Editing a nanobody against the cupin protein WbuC

The target is the bacterial cupin fold metalloprotein WbuC: MLRIDNQIVEKLYLEAKHSPRKRSHYLLHKSHQDKVQRLLIGFVRGSFVEPHCHELPHQWESFFILEGNLKLTILDENNNIKSTEIIGLGTSIFAVEIQPNEIHSLECLSERALLLEIKEGPFDPSFAKKLI

The starting nanobody, numbered sequentially along its chain, is: EVQLVESGGGLVQPGGSLRLSCAASGFSKHQINIIGWVRRAPGKGEELVARILWDEGITSYADSVKGRFTISADISKNTAYLQMNSLRVEDTAVYYCAKSFEDYDYTVEFFDYWGQGTLVTVSS

This is the structural model for those sequences.
């Protein structure tokens, strides 16, 4: 049994603080070939995940906000904003599921934020995140 | 701390071969580790020519070098390589080793950590 505890989470935030992208990943799956891929993402304030999507029809992503707040922006293919929401602690939205080809970005608004991402594997590097 | 040090550049005739090396450090046990080779020719932008998913050995290449260049890794030596065969004058550039903990589409903006570069000159 792996315990996801404060040691893992505080290490993740420390790595995020020293990252140029102000975030860090903790992969829970052992191989990129695993059918169910799960990871923790630790963010610190100002981390920005650029507008992107996932092109394959099975590439949904579920985001569960475990701590802090993120600004989620949904865009159309012309880079126009379709919606903007603050999600996580103190909001009514603790989780979202991003559909394939749904263009989105994330920004960390709180001092720190913790997100659980769940997605269908296997990972195909030919179809990684598509930046817009 | 991520550190990247390239070596192996030099002068070579068209049709020749060179092997570039990148001594790398700062690998994460819990994150994805991507090493790439990016080149910059005079008067041109940067081009990602090859990349490798370090832990699983999965590779990809720009169309301009496919079939001529091979990226590889020796995990025991913490070293990535770019084998460059059938070199052309158009391959003349400064070649950079680069690293990321995230995998995006094929773009140079993708890489957060860079080496100092090594010059490859292909000329008669």
């Amino acid at each position: 049994m792996l315990r996801i505890d404060n040691q893992i989470v505080e290490k993740l935030y420390l790595e995020a603080k020293h990252s140029p992208r102000k975030r860090s990943h903790y992969l829970l799956h052992k191989s990129h070939q695993d059918k169910v891929q799960r990871l923790l993402i630790g963010f610190v304030r100002g981390s920005f995940v650029e507008p992107h999507c996932h092109e394959l029809p099975h590439q949904w992503e579920s985001f569960f906000i475990l701590e802090g707040n993120l600004k989620l922006t949904i865009l159309d293919e012309n880079n126009n904003i379709k919606s903007t929401e603050i999600i996580g602690l103190g909001t009514s939205i603790f989780a979202v599921e991003i559909q394939p080809n749904e263009i989105h970005s994330l920004e960390c608004l709180s001092e720190r934020a913790l997100l659980l991402e769940i997605k269908e594997g296997p990972f195909d590097p030919s179809f990684a995140k598509k930046l817009i | 701390e991520v550190q990247l040090v390239e070596s192996g550049g030099g002068l070579v005739q068209p049709g020749g071969s060179l092997r570039l090396s990148c001594a790398a450090s700062g690998f994460s046990k819990h994150q994805i580790n991507i090493i790439g080779w990016v080149r910059r020719a005079p008067g041109k932008g940067e081009e990602l020519v090859a990349r490798i998913l370090w832990d699983e050995g999965i590779t990809s290449y720009a169309d301009s070098v496919k079939g001529r260049f091979t990226i590889s890794a020796d995990i025991s030596k913490n070293t990535a390589y770019l084998q460059m065969n059938s070199l052309r004058v158009e391959d003349t550039a400064v070649y950079y080793c680069a690293k990321s903990f995230e995998d995006y589409d094929y773009t140079v903006e993708f890489f957060d950590y860079w080496g100092q570069g090594t010059l490859v000159t292909v000329s008669s």

Every structure and outcome here comes from computational prediction, assessed where the two proteins meet, rather than from measurement.

1. We begin with E102T, in the binder's CDR3. The original glutamate forms a salt bridge with target R23 and rests against target H25. Computed binding goes down sharply, and the variant cannot be placed reliably on the target. Threonine is short and uncharged, so the missing salt bridge is a likely cause. The starting design remains the parent, the design we edit and compare against.

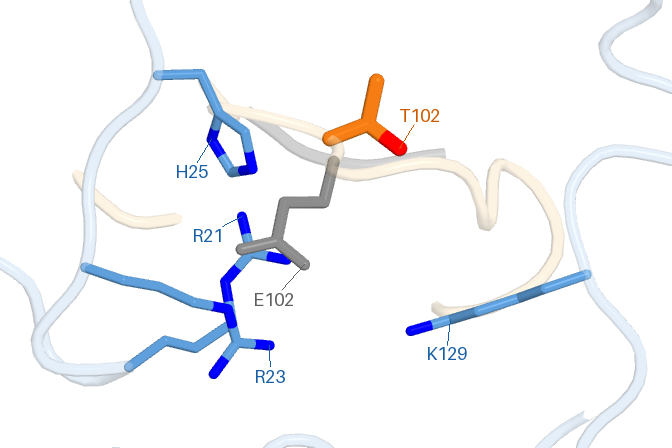
Binder edit E102T, with the old side chain in gray, the new in orange, and target R21, R23, H25 and K129 in blue. These views use one predicted model apiece and draw its polar contacts as dashes; a bond that most other predictions lack is treated as absent in the text.

2. D105A changes a CDR3 aspartate that lies against target K129 and K130, its backbone hydrogen-bonded to that of K129. This variant is a poorer predicted binder. Alanine finds no lasting contact, the nanobody shifts, and binder Q31 and E102 come away from target H25. The edit seems to disturb how the whole binder sits.

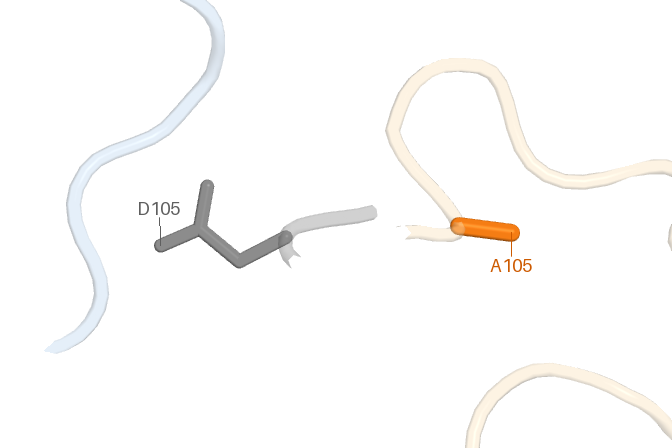
Binder edit D105A, with the old binder laid onto the new pose and no target residue close enough to draw.

3. Next is H30W+D112Q. Binder H30, in CDR1, touches target Y26 and pairs backbones with target L27; binder D112 meets target P20 and forms a salt bridge with target R21. Computed binding goes down. Tryptophan keeps the histidine's contacts and also reaches target K11 and E15, while glutamine merely leans on R21. Losing the charge pair may outweigh the added surface, though the edits are not separated.

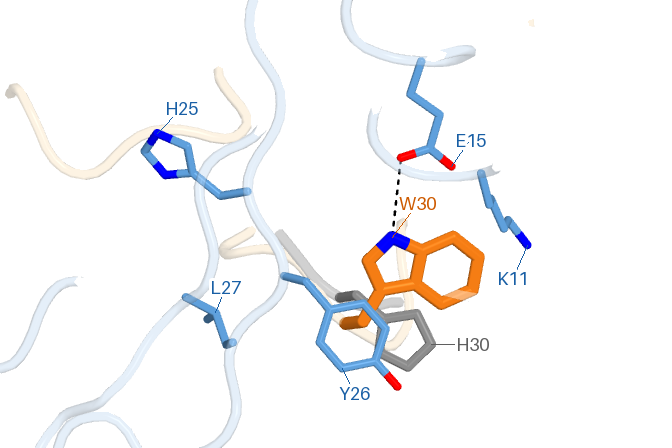
Binder edit H30W beside target K11, E15, H25, Y26 and L27.

4. D105G returns to the aspartate lying along target K129 and K130. Computed binding goes up, and this variant becomes the parent. Glycine only grazes target P125 and A128, while binder H30 gains contact with target K11. Both alanine and glycine give up the bond to K129, so their difference may lie in glycine's backbone freedom, which could let the loop settle more comfortably.

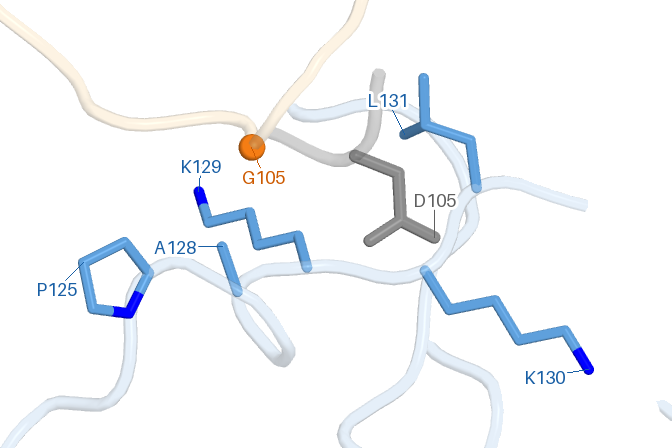
Binder edit D105G near target P125, A128, K129, K130 and L131.

5. E102D+D103K shortens the binder's partner for target R23 and reverses the charge of its neighbor, which touches target F123. The result is a far poorer predicted binder, with no dependable placement. Reduced reach could be responsible, as could a lysine brought toward a positively charged surface.

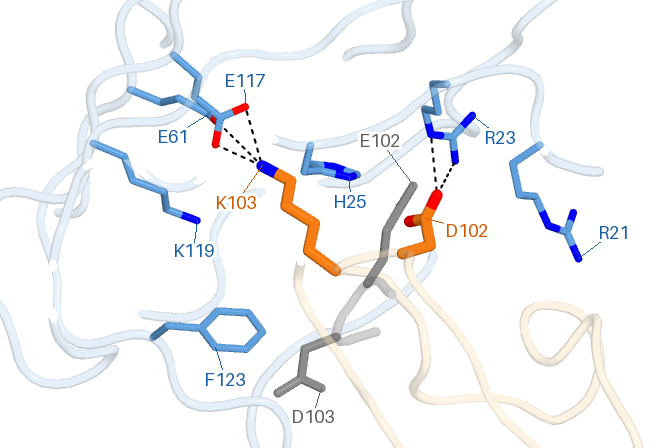
Binder edits E102D+D103K, with target residues including R23, H25, K119 and F123.

6. In F101W+Y104R, the old phenylalanine brushes target H25, while the tyrosine hydrogen-bonds to target R23 and lies against target K129. Computed binding drops steeply. Tryptophan makes only glancing contact with target S19 and H25, and arginine trades the tyrosine's partners for a light touch on target V49 and H52. Repulsion from R23 and K129 is plausible, but the larger ring may contribute too.

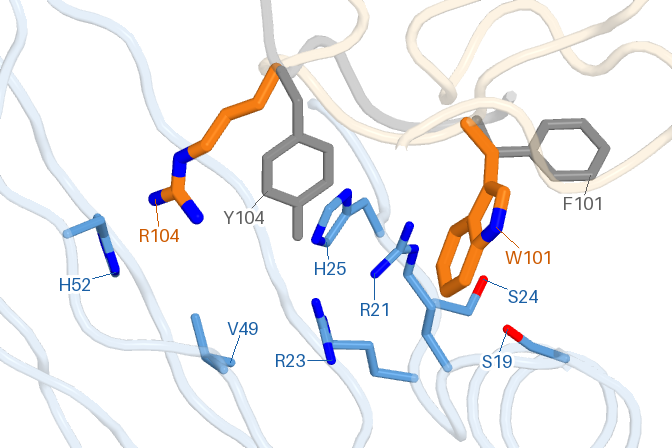
Binder edits F101W+Y104R, with target residues including S19, R23, H25, V49 and H52.

7. F101I edits that phenylalanine alone, at the fringe of target H25. This is a much poorer predicted binder. Isoleucine skims target S19, R23 and H25, which hardly explains so large a loss. But binder H30 lets go of target K11 and E15, suggesting that the phenylalanine helps position the binding loops.

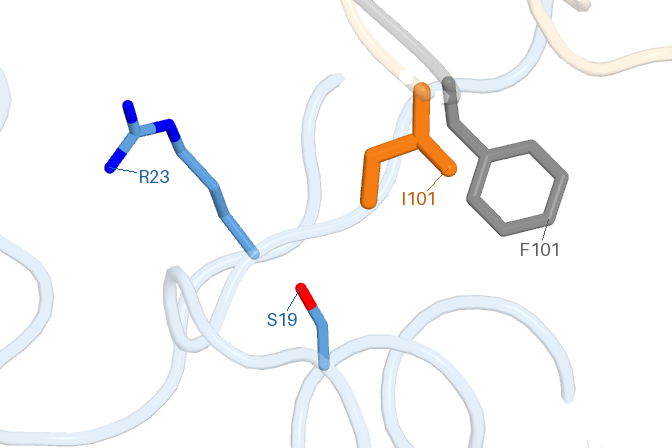
Binder edit F101I near target S19 and R23.

8. I58M+E109D changes two lightly engaged residues: binder I58, in CDR2, grazes target H32 and P125, and binder E109 grazes target R21. Computed binding is essentially unchanged, so the parent stays. Methionine now rests on P125, and aspartate makes a backbone hydrogen bond to R21. These conservative edits appear tolerated together, but their added contacts bring no evident benefit.

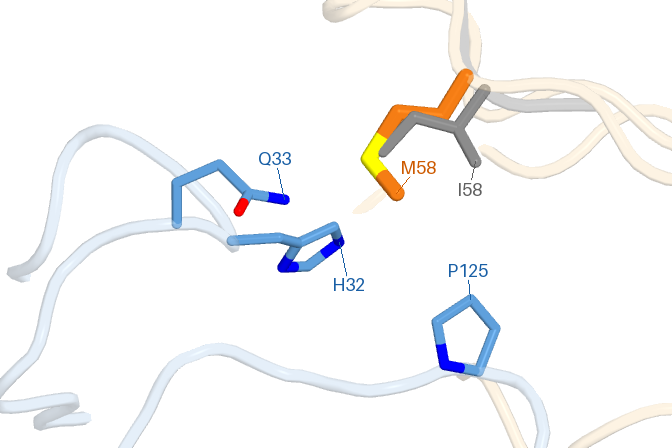
Binder edit I58M near target H32, Q33 and P125.

9. Now consider Y104F+F110I. The tyrosine hydrogen-bonds to target R23 and touches target K129; the phenylalanine meets target L131 and makes a backbone hydrogen bond to target R21. The variant is a better predicted binder, and both edits join D105G in the parent. Binder F104 lies against R21 and K129, I110 only brushes R21, and binder D103 gains a hydrogen bond to target H32. With several direct contacts surrendered, the gain may come from a better-seated loop.

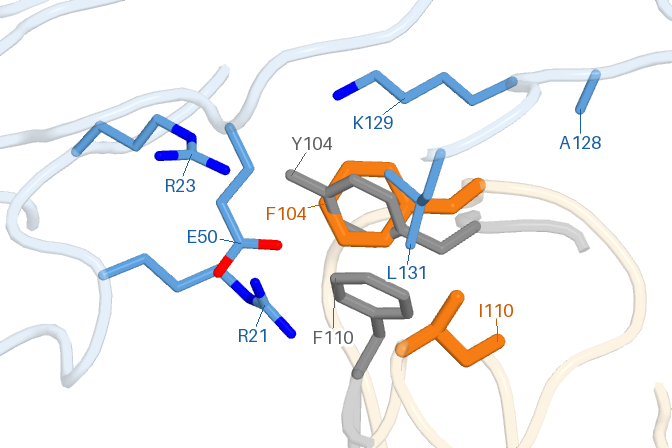
Binder edits Y104F+F110I, with target residues including R21, R23, K129 and L131.

10. Y106M+E109Y replaces a tyrosine that scarcely reaches target P125 and a glutamate that, in this parent, makes a backbone hydrogen bond to target R21. Computed binding falls a long way. Neither new residue holds a contact, and binder H30 loses target K11 and E15. Either edit could reshape CDR3, and removing negative charge near R21 may add to the cost.

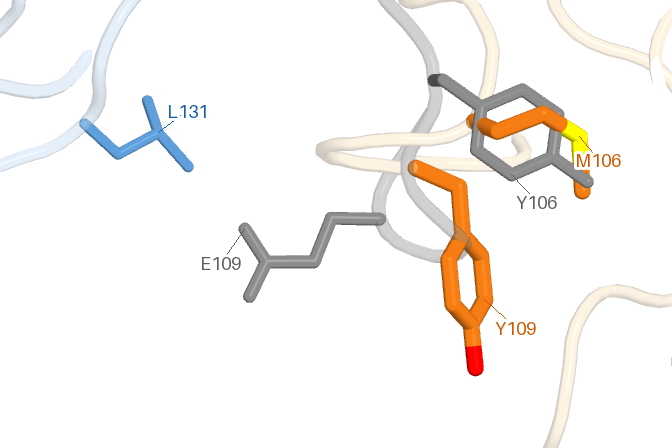
Binder edits Y106M+E109Y with target L131.

11. E102D, by itself, removes one methylene from the glutamate that engages target R23 and H25. The variant is a far poorer predicted binder. The salt bridge and the H25 contact both survive, but CDR1 rearranges, with binder Q31 losing its bond to the H25 backbone. Perhaps the shorter acid reaches R23 only by pulling the rest of the interface out of position.

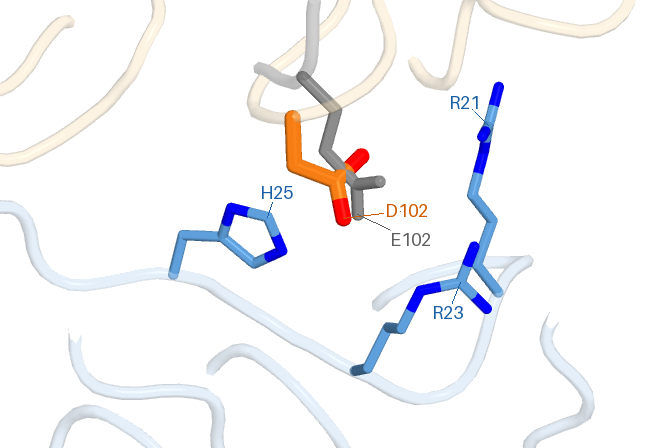
Binder edit E102D beside target R21, R23 and H25.

12. E102D+D103Q combines that shortening opposite target R23 with a neutral replacement for the aspartate that bonds to target H32 and touches target F123. Computed binding goes down heavily, and no reliable arrangement of the complex emerges. Since E102D is so costly alone, we learn little about the glutamine.

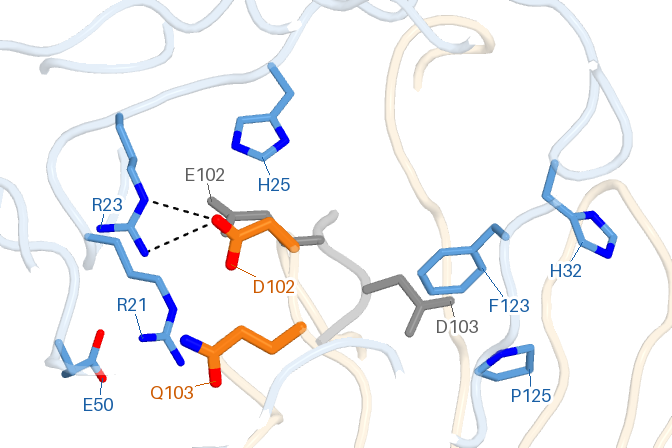
Binder edits E102D+D103Q, with target residues including R23, H25, H32 and F123.

13. H30Y replaces a histidine that now touches target K11 and Y26, hydrogen-bonds to target E15 and pairs backbones with target L27. We get a much poorer predicted binder. Tyrosine retains Y26 and L27 but loses K11 and E15. Histidine and tryptophan both have a ring NH and can both bond to E15 in these models; tyrosine's hydroxyl is probably poorly placed to do so.

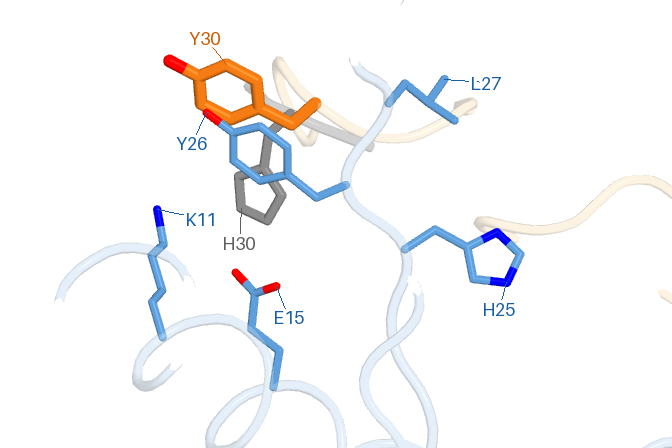
Binder edit H30Y beside target K11, E15, H25, Y26 and L27.

14. E56Q+Y113D involves two loops. In CDR2, binder E56 hydrogen-bonds to target S31 and the backbone of target H32; in CDR3, binder Y113 rests on target P20. Computed binding declines sharply. The nanobody shifts, glutamine touches H32 without those hydrogen bonds, and aspartate has no stable partner. A weaker hydrogen-bond acceptor and the loss of a ring against proline could each be responsible.

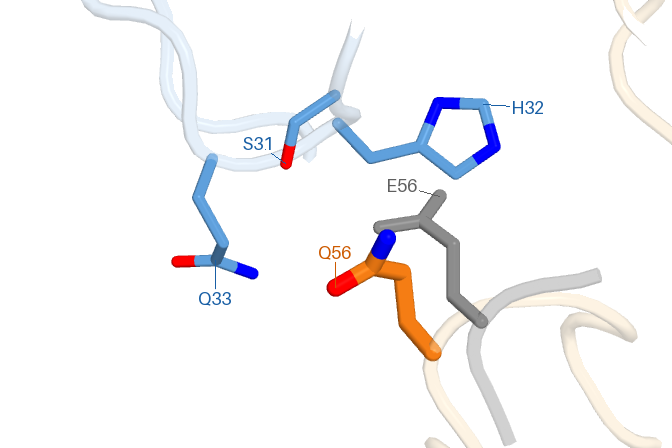
Binder edit E56Q beside target S31, H32 and Q33.

15. R51N exchanges a CDR2 arginine that leans on target P125 for a shorter, neutral side chain. The variant is a poorer predicted binder. Asparagine keeps no contact, presumably for lack of reach. Binder I58 takes up P125 and binder L53 meets target F123, but CDR1 loses contacts with target K11, E15 and H25.

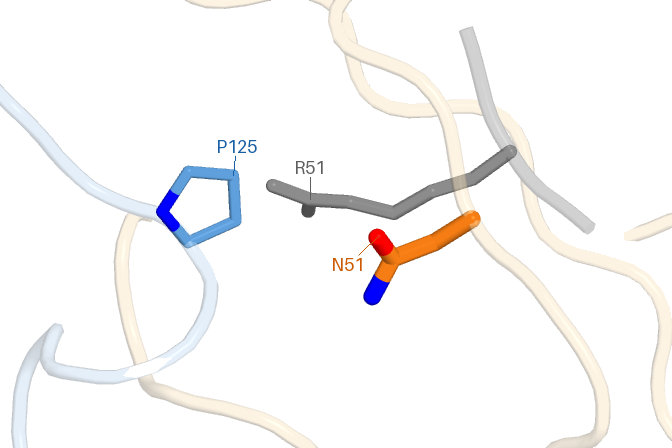
Binder edit R51N near target P125.

16. H30N+D103V alters the histidine facing target K11, E15, Y26 and L27, along with the aspartate facing target H32 and F123. Computed binding plunges, and the prediction settles on no trustworthy placement. Asparagine lacks the ring and valine cannot make side-chain hydrogen bonds, so two parts of the interface may weaken at once.

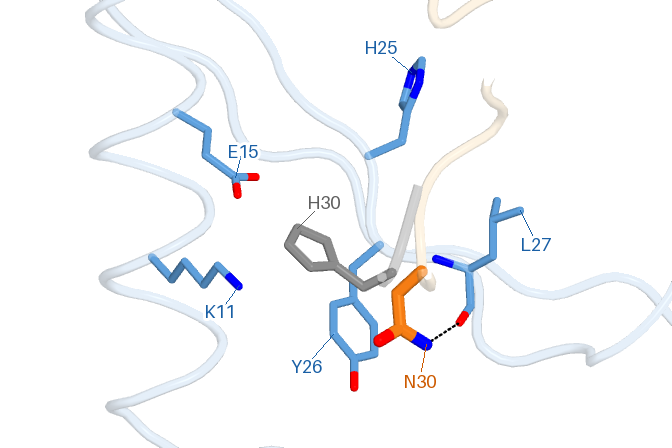
Binder edit H30N with target K11, E15, H25, Y26 and L27.

17. D103L+E109W puts hydrophobic side chains in place of two acids, the first contacting target H32 and F123, the second target R21. This is a far poorer predicted binder. Leucine keeps F123 but loses the bond to H32, and tryptophan finds no steady partner. New bonds from binder E102 and G105 to target K129 apparently do not compensate. Lost negative charge may matter, though neither edit can be singled out.

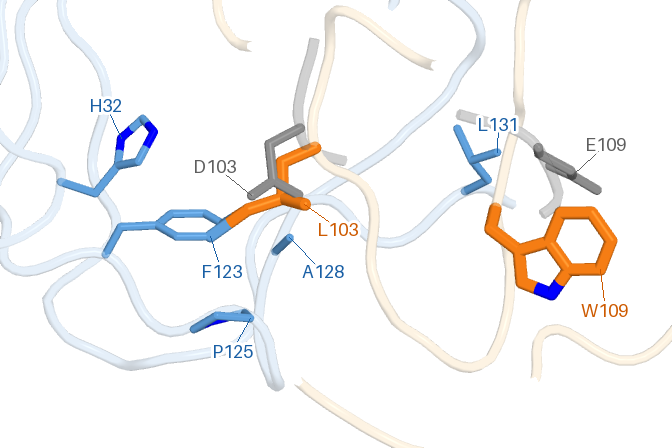
Binder edits D103L+E109W with target H32, F123, P125, A128 and L131.

18. F104Y restores the hydroxyl on the ring lying against target R21 and K129. Computed binding holds about level, and the parent keeps its phenylalanine. Tyrosine preserves both contacts and regains the hydrogen bond to target R23, which may only repay the cost of shedding water. This points to F110I as the likely source of the gain in variant 9.

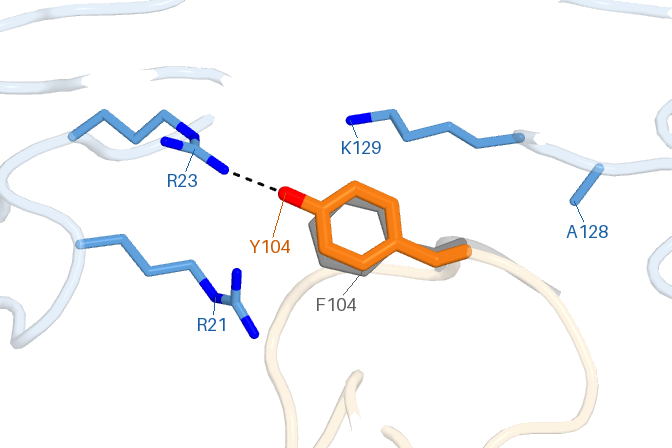
Binder edit F104Y beside target R21, R23, A128 and K129.

The best design overall is variant 9, carrying D105G+Y104F+F110I. It is a far better predicted binder than the start, although its modelled interface is only moderately certain. Its sequence is: EVQLVESGGGLVQPGGSLRLSCAASGFSKHQINIIGWVRRAPGKGEELVARILWDEGITSYADSVKGRFTISADISKNTAYLQMNSLRVEDTAVYYCAKSFEDFGYTVEIFDYWGQGTLVTVSS

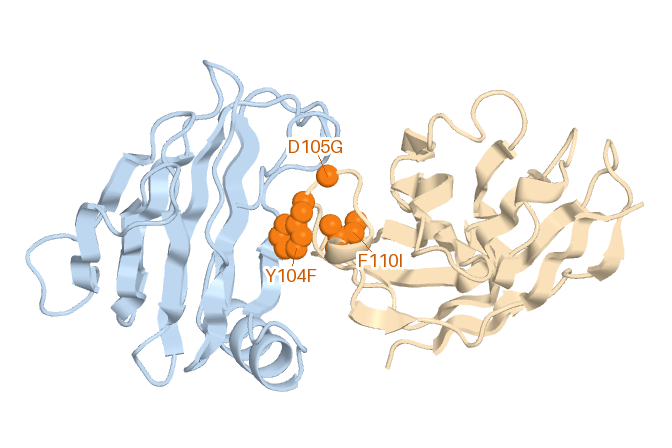
The final complex, with the target pale blue, the binder pale orange and side chains that differ from the start as orange spheres.

So what does this target want? The predictions favor acids opposite its arginines: binder E102 against target R23, at full glutamate length, and probably binder D112 against target R21. In CDR1 they favor histidine at 30, spanning target K11, E15, Y26 and L27, with binder Q31 bonding to target S24 and H25. Many poorer variants disturb these contacts, even from another loop. A long arginine at binder 51 suits target P125. Binder E56 and D103 supply hydrogen bonds around target H32, although the case for those acids rests on paired edits.

Within the binder's CDR3, the predictions also favor phenylalanine at 101, either phenylalanine or tyrosine at 104, glycine at 105 and isoleucine at 110. Several of these have little contact with the target and probably act through loop shape. They argue against shortening E102, putting tyrosine at 30 or alanine at 105 and, more tentatively, adding positive charge at 103 or 104 or a bulky ring at 109. An extra contact does not in itself raise computed binding, so judge each edit by what happens across the whole interface.